# A helical minibinder against a diamine N-acetyltransferase

The target was a diamine N-acetyltransferase from the Terrabacteria group: MVRIEKLHEQNVKDCLHLKVTEDQDSFVSSFTESLAKAFIYYNQVTPFVIYNGTRVVGFILIRFNPDQNNYFIWQFLIDQHDQGKGYGEKALLQTIDWIRMDPRNQEIVTTYKIGNEKAVNLFNKFGFEQFEKIEDEVNVKLSL

The starting design was an 89-residue minibinder: DEERSSKLKQALSIFKVLLEDFDSPEEVDEFLEAFKELLSNGGRRDKLFDELAELLEALEEYYSNPEKITKEEVKERLDRIKKRLKERQ

Modelled complex:
């Protein structure tokens, strides 16, 4: 059963095994880069751990932008050995549900690099729509 | 505010768990207090990000593949950040 839970002192070490495939390194930040962001920008972010049962399978980092009243999905990774099993879809649904509980929120934004077909397929399925393309990155949003 | 303070405490508690094998509790607390002070001052975070990422990569390797990296090598990355924090103060 897939669920999200906030990152905390009892689960952080369980996340240290999270890796993406070599061909995904150009599209997705590592867990350690994501964790560095979570420490440095602690007051702007909410880090989630993705579980399947008791096992950590992924990580999501979201950032609230008070000037735009939106959430930005900053990092989203599923461990290389756990991809293609619907875990990302189920985690994204729960993340969107969590964000919807914040009355300040107007929309959810994220960015992915051109060529990241898994990201394209996932976000399109949830109704995210492209609104901007800058160089090799695409910005998409879901209005709430 | 209370939300900002609560999030800071959570972040520091997480970081503490990652560091406690490499220094005494007192040394870890001293480092985390200096780290907290740097974050509060809005200092230059670009160099801190790089050094923090290097430390976290070393920690990841240590916990996953301890035969490939020593505690001393992890402490070297931690000491680099400690030195930066002292120079900032």
């Amino acid at each position: 059963m897939v669920r999200i839970e906030k990152l905390h002192e009892q689960n952080v070490k369980d996340c240290l095994h999270l890796k993406v495939t070599e061909d995904q390194d150009s599209f997705v930040s590592s867990f350690t880069e994501s964790l560095a962001k979570a420490f440095i920008y602690y007051n702007q972010v909410t880090p989630f751990v993705i579980y399947n049962g008791t096992r950590v399978v992924g990580f999501i980092l979201i950032r609230f932008n008070p000037d735009q009243n939106n959430y930005f999905i900053w990092q989203f990774l599923i461990d290389q050995h756990d991809q293609g099993k619907g875990y990302g879809e189920k985690a994204l649904l729960q993340t969107i549900d969590w964000i919807r509980m914040d009355p300040r929120n107007q929309e959810i934004v994220t960015t992915y690099k051109i060529g990241n077909e898994k990201a394209v397929n996932l976000f399109n399925k949830f109704g995210f729509e492209q609104f901007e393309k800058i160089e090799d990155e695409v910005n998409v949003k879901l209005s709430l | 505010d209370e939300e900002r303070s609560s999030k800071l405490k959570q972040a520091l508690s997480i970081f503490k768990v990652l560091l406690e094998d490499f220094d005494s509790p007192e040394e870890v607390d001293e480092f985390l207090e200096a780290f907290k002070e740097l974050l509060s001052n809005g200092g230059r975070r670009d160099k801190l990000f790089d050094e923090l990422a290097e430390l976290l990569e070393a920690l990841e390797e240590y916990y996953s593949n301890p035969e490939k990296i020593t505690k001393e090598e992890v402490k070297e990355r931690l000491d680099r950040i400690k030195k930066r924090l002292k120079e900032r103060q």

The site centered on a target helix presenting L35, A36, F39, I40 and Y42, beside a stretch bearing V12, K13, L16 and K19. Binder helices 1 and 3 covered most of this surface, with helix 2 contributing F35 and L39. All structures and binding effects described here were computed, and no binder was made or assayed. Each step mutated the template, meaning the best design up to that point, and was judged against it.

## Helix 1 and the rim of the site

In step 1, R4→D left predicted binding about the same. The arginine had hydrogen-bonded to target Y42, whereas the shorter aspartate only grazed Y42 and N43. Binder D21 also gained a salt bridge to target K13. The bond at position 4 appeared dispensable, and the template was kept.

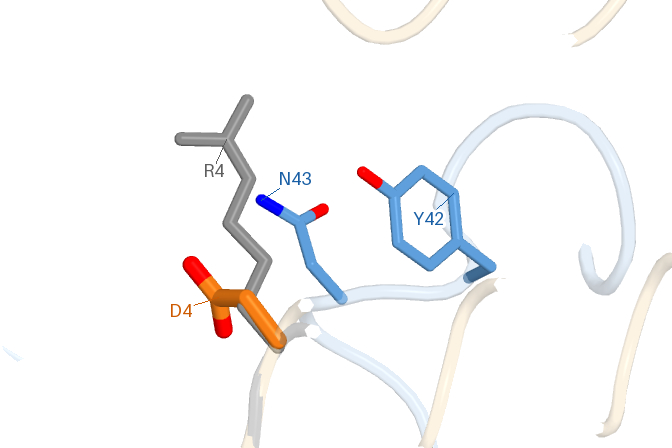
R4→D beside target Y42 and N43, with the old side chain in gray, the new one in orange and target residues in blue. Here and below, any dashes link polar atoms that lie close in one sampled model; the text follows the consensus of the predictions, so the two can differ.

Step 2, S13→P, gave a predicted loss. Proline sat closer against target E9 than serine had, and binder E20 paired with target K13, but binder V17 lost its contact with that lysine. Proline lacks a backbone amide hydrogen and may have distorted helix 1.

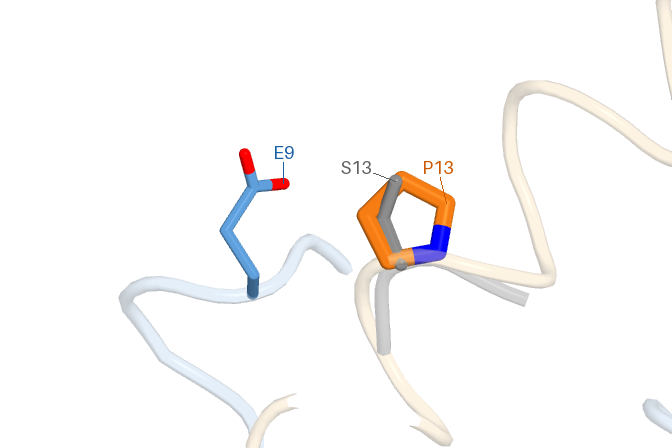
S13→P beside target E9.

K7→M, in step 3, was neutral in the calculation. Lysine had rested on target N43 and hydrogen-bonded to the backbone of V45. Methionine gave up the bond but lay against both Y42 and N43, perhaps an even trade.

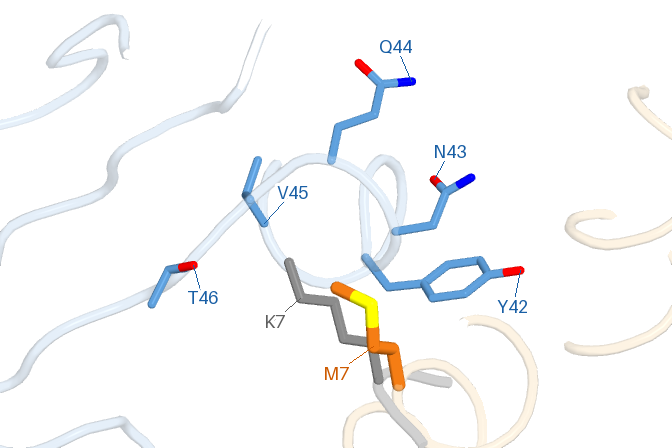
K7→M with target Y42 through T46.

Step 4 introduced S64→N, which was predicted to boost binding. Serine had scarcely reached target L16, while the longer asparagine on helix 3 hydrogen-bonded to its backbone, plausibly securing this edge. Binder L59 also settled against L16, and binder D21 formed a salt bridge with target K13. This design became the template.

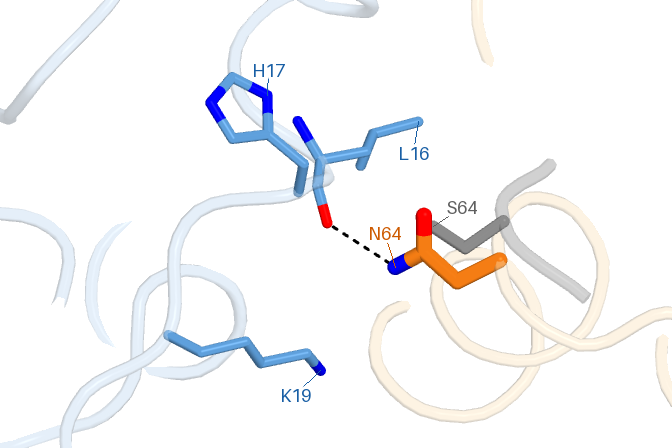
S64→N near target L16, H17 and K19.

In step 5, R4→D + F15→L + D21→P produced no appreciable predicted change. Position 4 shifted from target Y42 to N43, leucine preserved the contact with target F39, and proline forfeited the K13 salt bridge. Binder L18 and L59 also lost contact with target F39 and L16, respectively. The salt bridge seemed inessential in this combination, which was not retained.

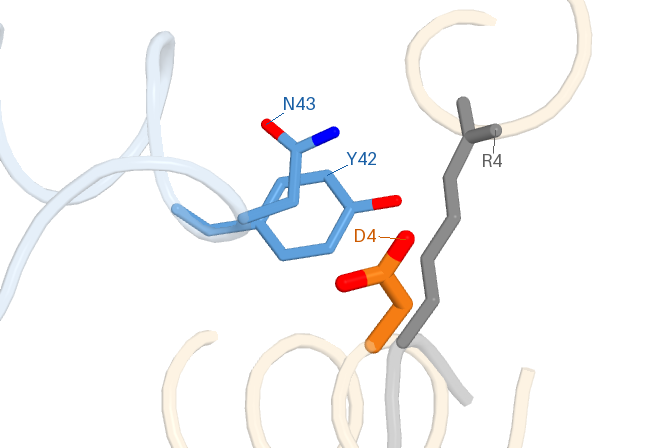
R4→D beside target Y42 and N43.

## The hydrophobic center and its flanks

I14→Y + F49→H + L56→I, in step 6, caused a large predicted loss. No reliable bound arrangement emerged. Binder I14 had nestled among target L7, H8, V12 and F39, while binder F49 and L56 had covered the target helix from T32 to I40. Added bulk, polarity or branching could each have upset this packing, and their effects could not be separated.

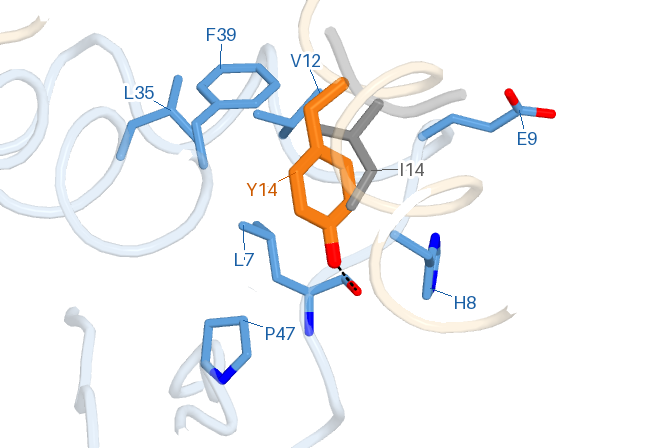
I14→Y among target L7, H8, E9, V12, L35, F39 and P47.

Step 7, K7→L, made little difference to predicted binding. Like methionine, leucine exchanged the bond to target V45 for packing across Y42 and N43, suggesting that an aliphatic chain sufficed here. The template still carried lysine.

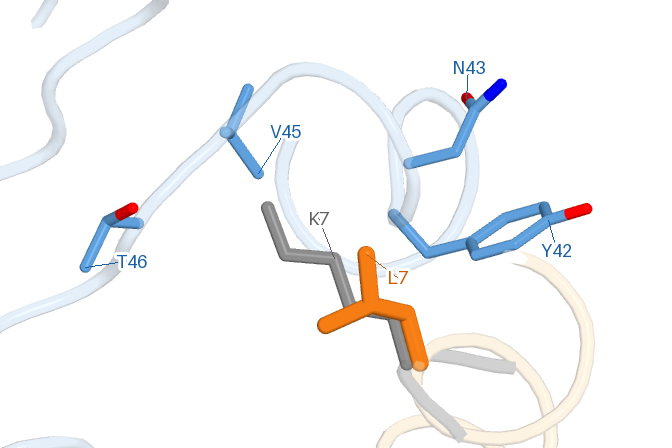
K7→L with target Y42, N43, V45 and T46.

The calculation was likewise indifferent to R45→E + E57→Q + L59→A in step 8. Glutamate lost the arginine's packing and backbone hydrogen bond at target I40, alanine withdrew from target L16, and position 57 still only brushed target T32. Compensation may have come from binder R44, V17 and L18, which gained contacts with target I40, V12 and L16, respectively.

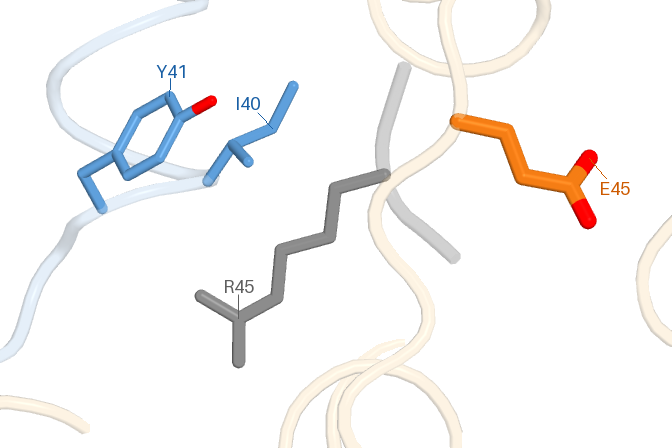
R45→E near target I40 and Y41.

Step 9 combined K7→R + F15→L + L59→I for a predicted gain. Arginine kept the backbone bond to target V45 and also lay across Y42 and N43, uniting what lysine and the aliphatic residues had offered separately. L15 remained on target F39, while I59 let go of L16. Binder R4, L48 and A53 gained contacts with target N43, I40 and E33, respectively. Arginine was a plausible contributor, but no mutation was isolated, and all three entered the template.

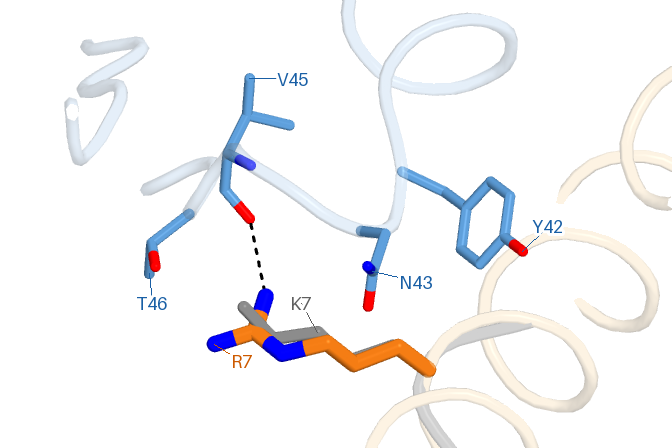
K7→R with target Y42, N43, V45 and T46.

## The contact face of helix 1

In step 10, A11→M + V17→Q + N64→I was disfavored by the calculation. Methionine reached target F39, Y42 and P47, where alanine had made little contact, and glutamine kept valine's neighbors, target E9, V12 and K13. Isoleucine touched target H17 but could not form the hydrogen bond to L16. Losing that bond was a reasonable suspect given step 4, though crowding at position 11 was also possible.

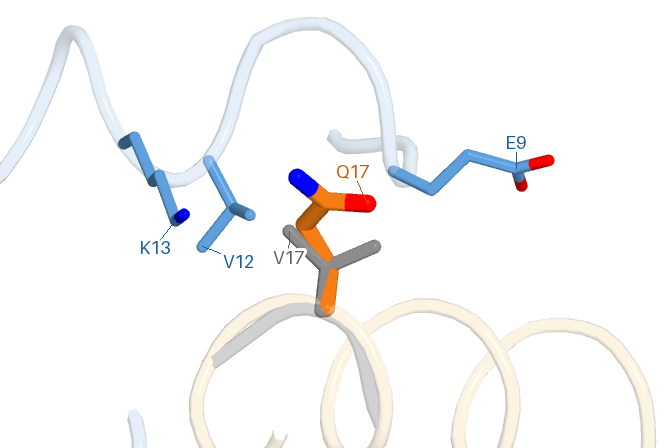
V17→Q against target E9, V12 and K13.

R7→Y, in step 11, was predicted to diminish binding. Tyrosine retained only the contact with target Y42, losing N43 and V45. Binder R4 and A53 lost packing, and the salt bridge from binder E60 to target K19 disappeared. Because methionine and leucine had lacked the V45 bond without penalty in earlier templates, the rigid ring may itself have shifted the binder.

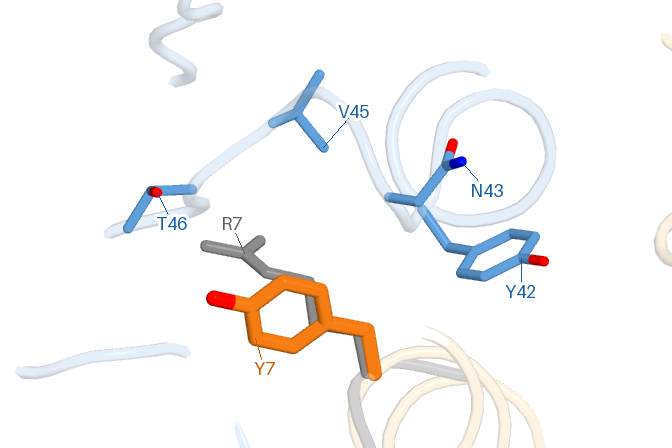
R7→Y with target Y42, N43, V45 and T46.

Step 12, A11→K + L18→F + A53→L, also brought a predicted loss. Lysine hydrogen-bonded to the backbone of target Y42 and V45, while binder R7 moved from those residues to a bond with N43. Phenylalanine gained target K13 and L35 but left F39. L53 added target T32, while binder F49 lost E33. The larger side chains appeared to displace existing contacts as they made new ones.

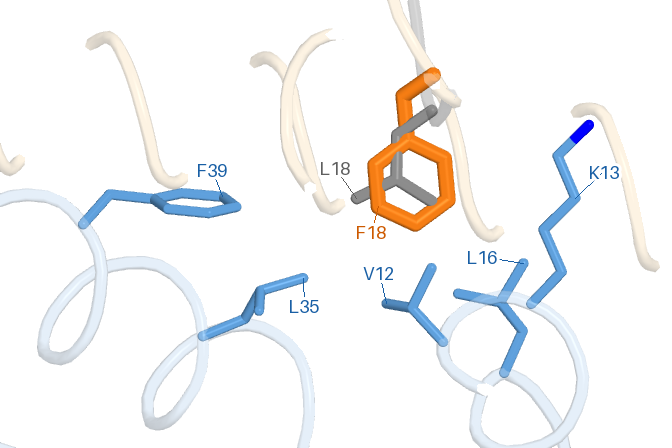
L18→F among target V12, K13, L16, L35 and F39.

With V17→T in step 13, predicted binding held steady. Threonine, similar to valine in shape, stayed on target V12 and K13 and lost E9. The position evidently tolerated a hydroxyl, but the template kept valine.

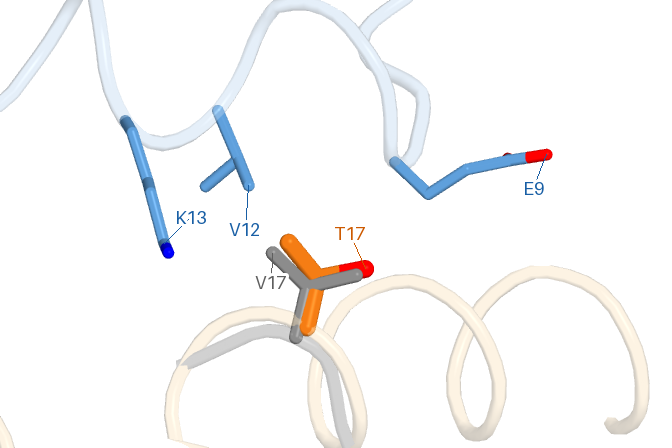
V17→T against target E9, V12 and K13.

The calculation disfavored S13→T + L18→F + L48→A in step 14. Threonine drew closer to target E9, and phenylalanine again exchanged target F39 for K13 and L35. Alanine hardly reached target I40, which also lost binder F49 while gaining binder F35. Weaker coverage of F39 and I40 was a likely cost, although its source was not isolated.

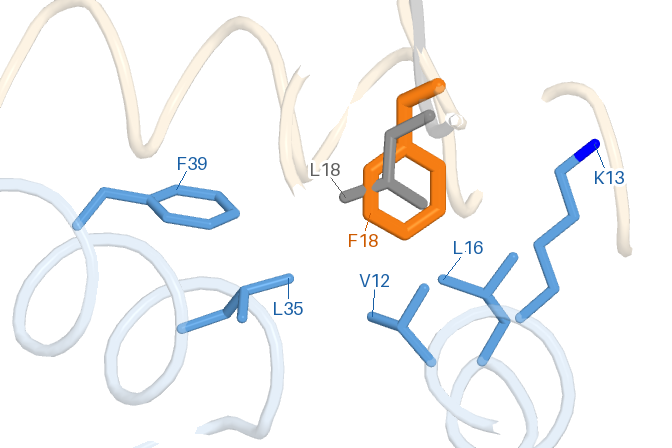
L18→F among target V12, K13, L16, L35 and F39.

Step 15 tried S13→P on the newer template and again yielded a predicted loss. Both side chains only skimmed target E9, but binder R4 and R7 lost their packing on target Y42, and R4 also on N43. Such distant changes were consistent with a disturbed helix 1.

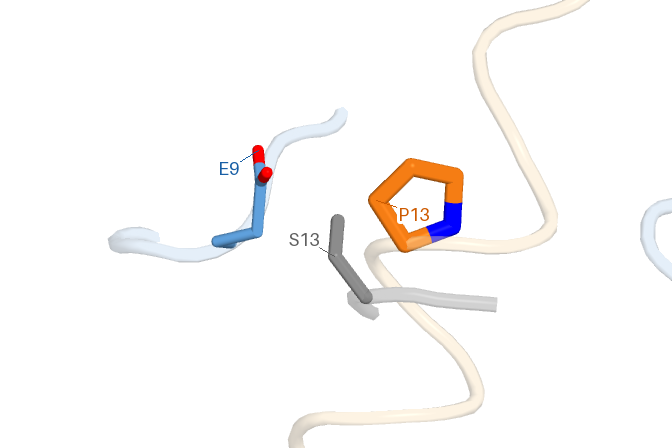
S13→P beside target E9.

## Position 14 and helix 3

In step 16, I14→L + L39→M + L48→E was predicted to diminish binding. L14 kept isoleucine's partners and added target E9, and M39 remained on target I40 and Y42. Glutamate largely abandoned I40, a hydrophobic residue ill suited to a charged neighbor. Binder Y63 lost its hydrogen bond to target K13, while binder N64 gained one to H17. As in step 14, a loss accompanied replacement of L48, without proving it responsible.

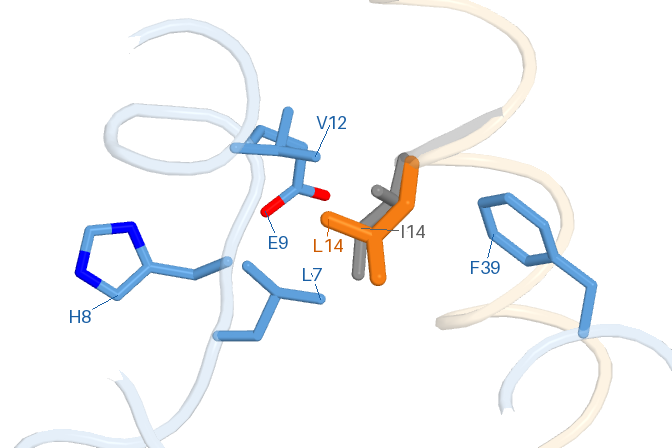
I14→L among target L7, H8, E9, V12 and F39.

Step 17, I14→L + V17→A + L56→V, led to a large predicted loss. L14 preserved its contacts, but alanine relinquished target V12 and K13, and valine no longer reached target A36 or F39. Binder L39 also came off target I40. Shortening these side chains probably left gaps that a new salt bridge from binder E20 to target K13 could not offset.

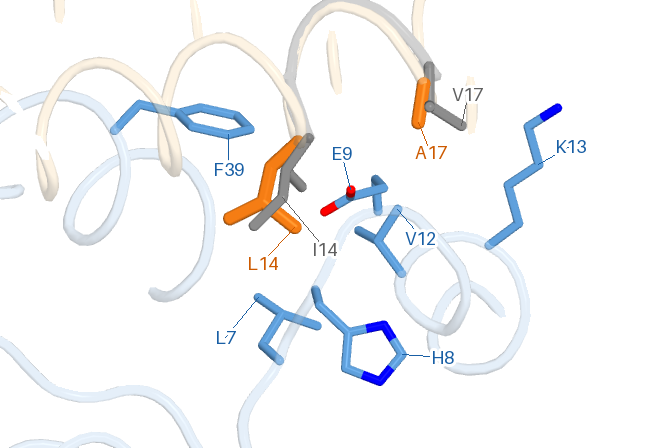
I14→L + V17→A with target L7, H8, E9, V12, K13 and F39.

I14→M + L52→V + E60→R, in step 18, was strongly disfavored by the calculation. The complex could not be modelled with confidence, so any explanation rested on the old contacts. Methionine altered the shape fitted between target V12 and F39, and valine shortened a side chain that had covered target A36, F39 and I40. Arginine put a positive charge where glutamate had paired with target K19. Any of these could have contributed.

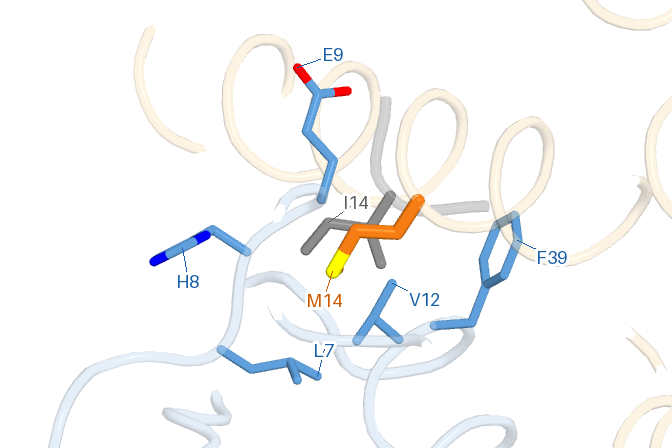
I14→M among target L7, H8, E9, V12 and F39.

Step 19, D46→P, was neutral for predicted binding and was not adopted. Neither residue made lasting contact with the target. Position 46 lay near the start of helix 3, where proline is generally easier to accommodate than in mid-helix.

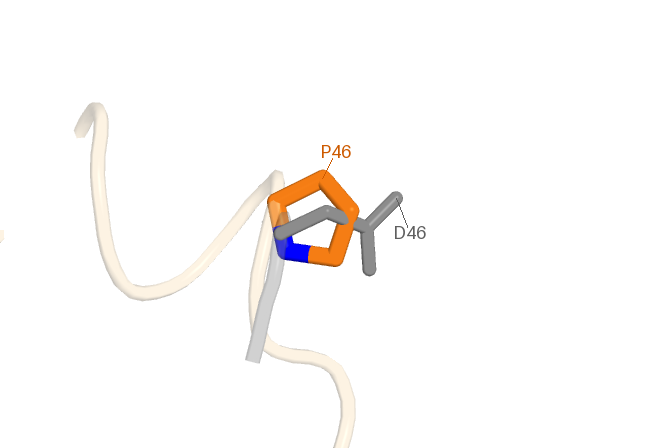
D46→P, with no target residue near enough to be drawn.

## What the target asks of a binder

The best design came from step 9 and carried K7→R + F15→L + L59→I + S64→N, with a confidently modelled interface and a predicted gain over the start: DEERSSRLKQALSILKVLLEDFDSPEEVDEFLEAFKELLSNGGRRDKLFDELAELLEAIEEYYNNPEKITKEEVKERLDRIKKRLKERQ

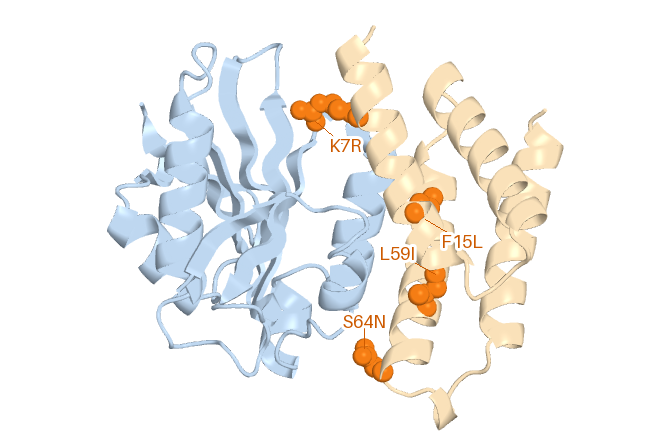
The final complex, with the target in pale blue, the binder in pale orange and side chains that differ from the start as orange spheres.

The predictions favored a closely fitted hydrophobic cover over target V12, A36, F39 and I40, supplied by binder I14, L18, L48, F49, L52 and L56. Every design that altered this group fared worse, although always with several mutations at once. Binder position 15 accepted phenylalanine or leucine, and position 17 valine or threonine.

At the rim, the calculations favored asparagine at binder position 64, bonding to the backbone of target L16. Position 7 suited a long or aliphatic side chain against target Y42 and N43, with arginine in the best design. Binder E60 supplied a complementary charge for target K19, though it was never tested alone, while positions 4, 21, 45, 46, 57 and 59 appeared permissive. The predictions argued against proline at 13 and tyrosine at 7 and, less directly, against phenylalanine at 18 or smaller or more polar side chains in the hydrophobic center.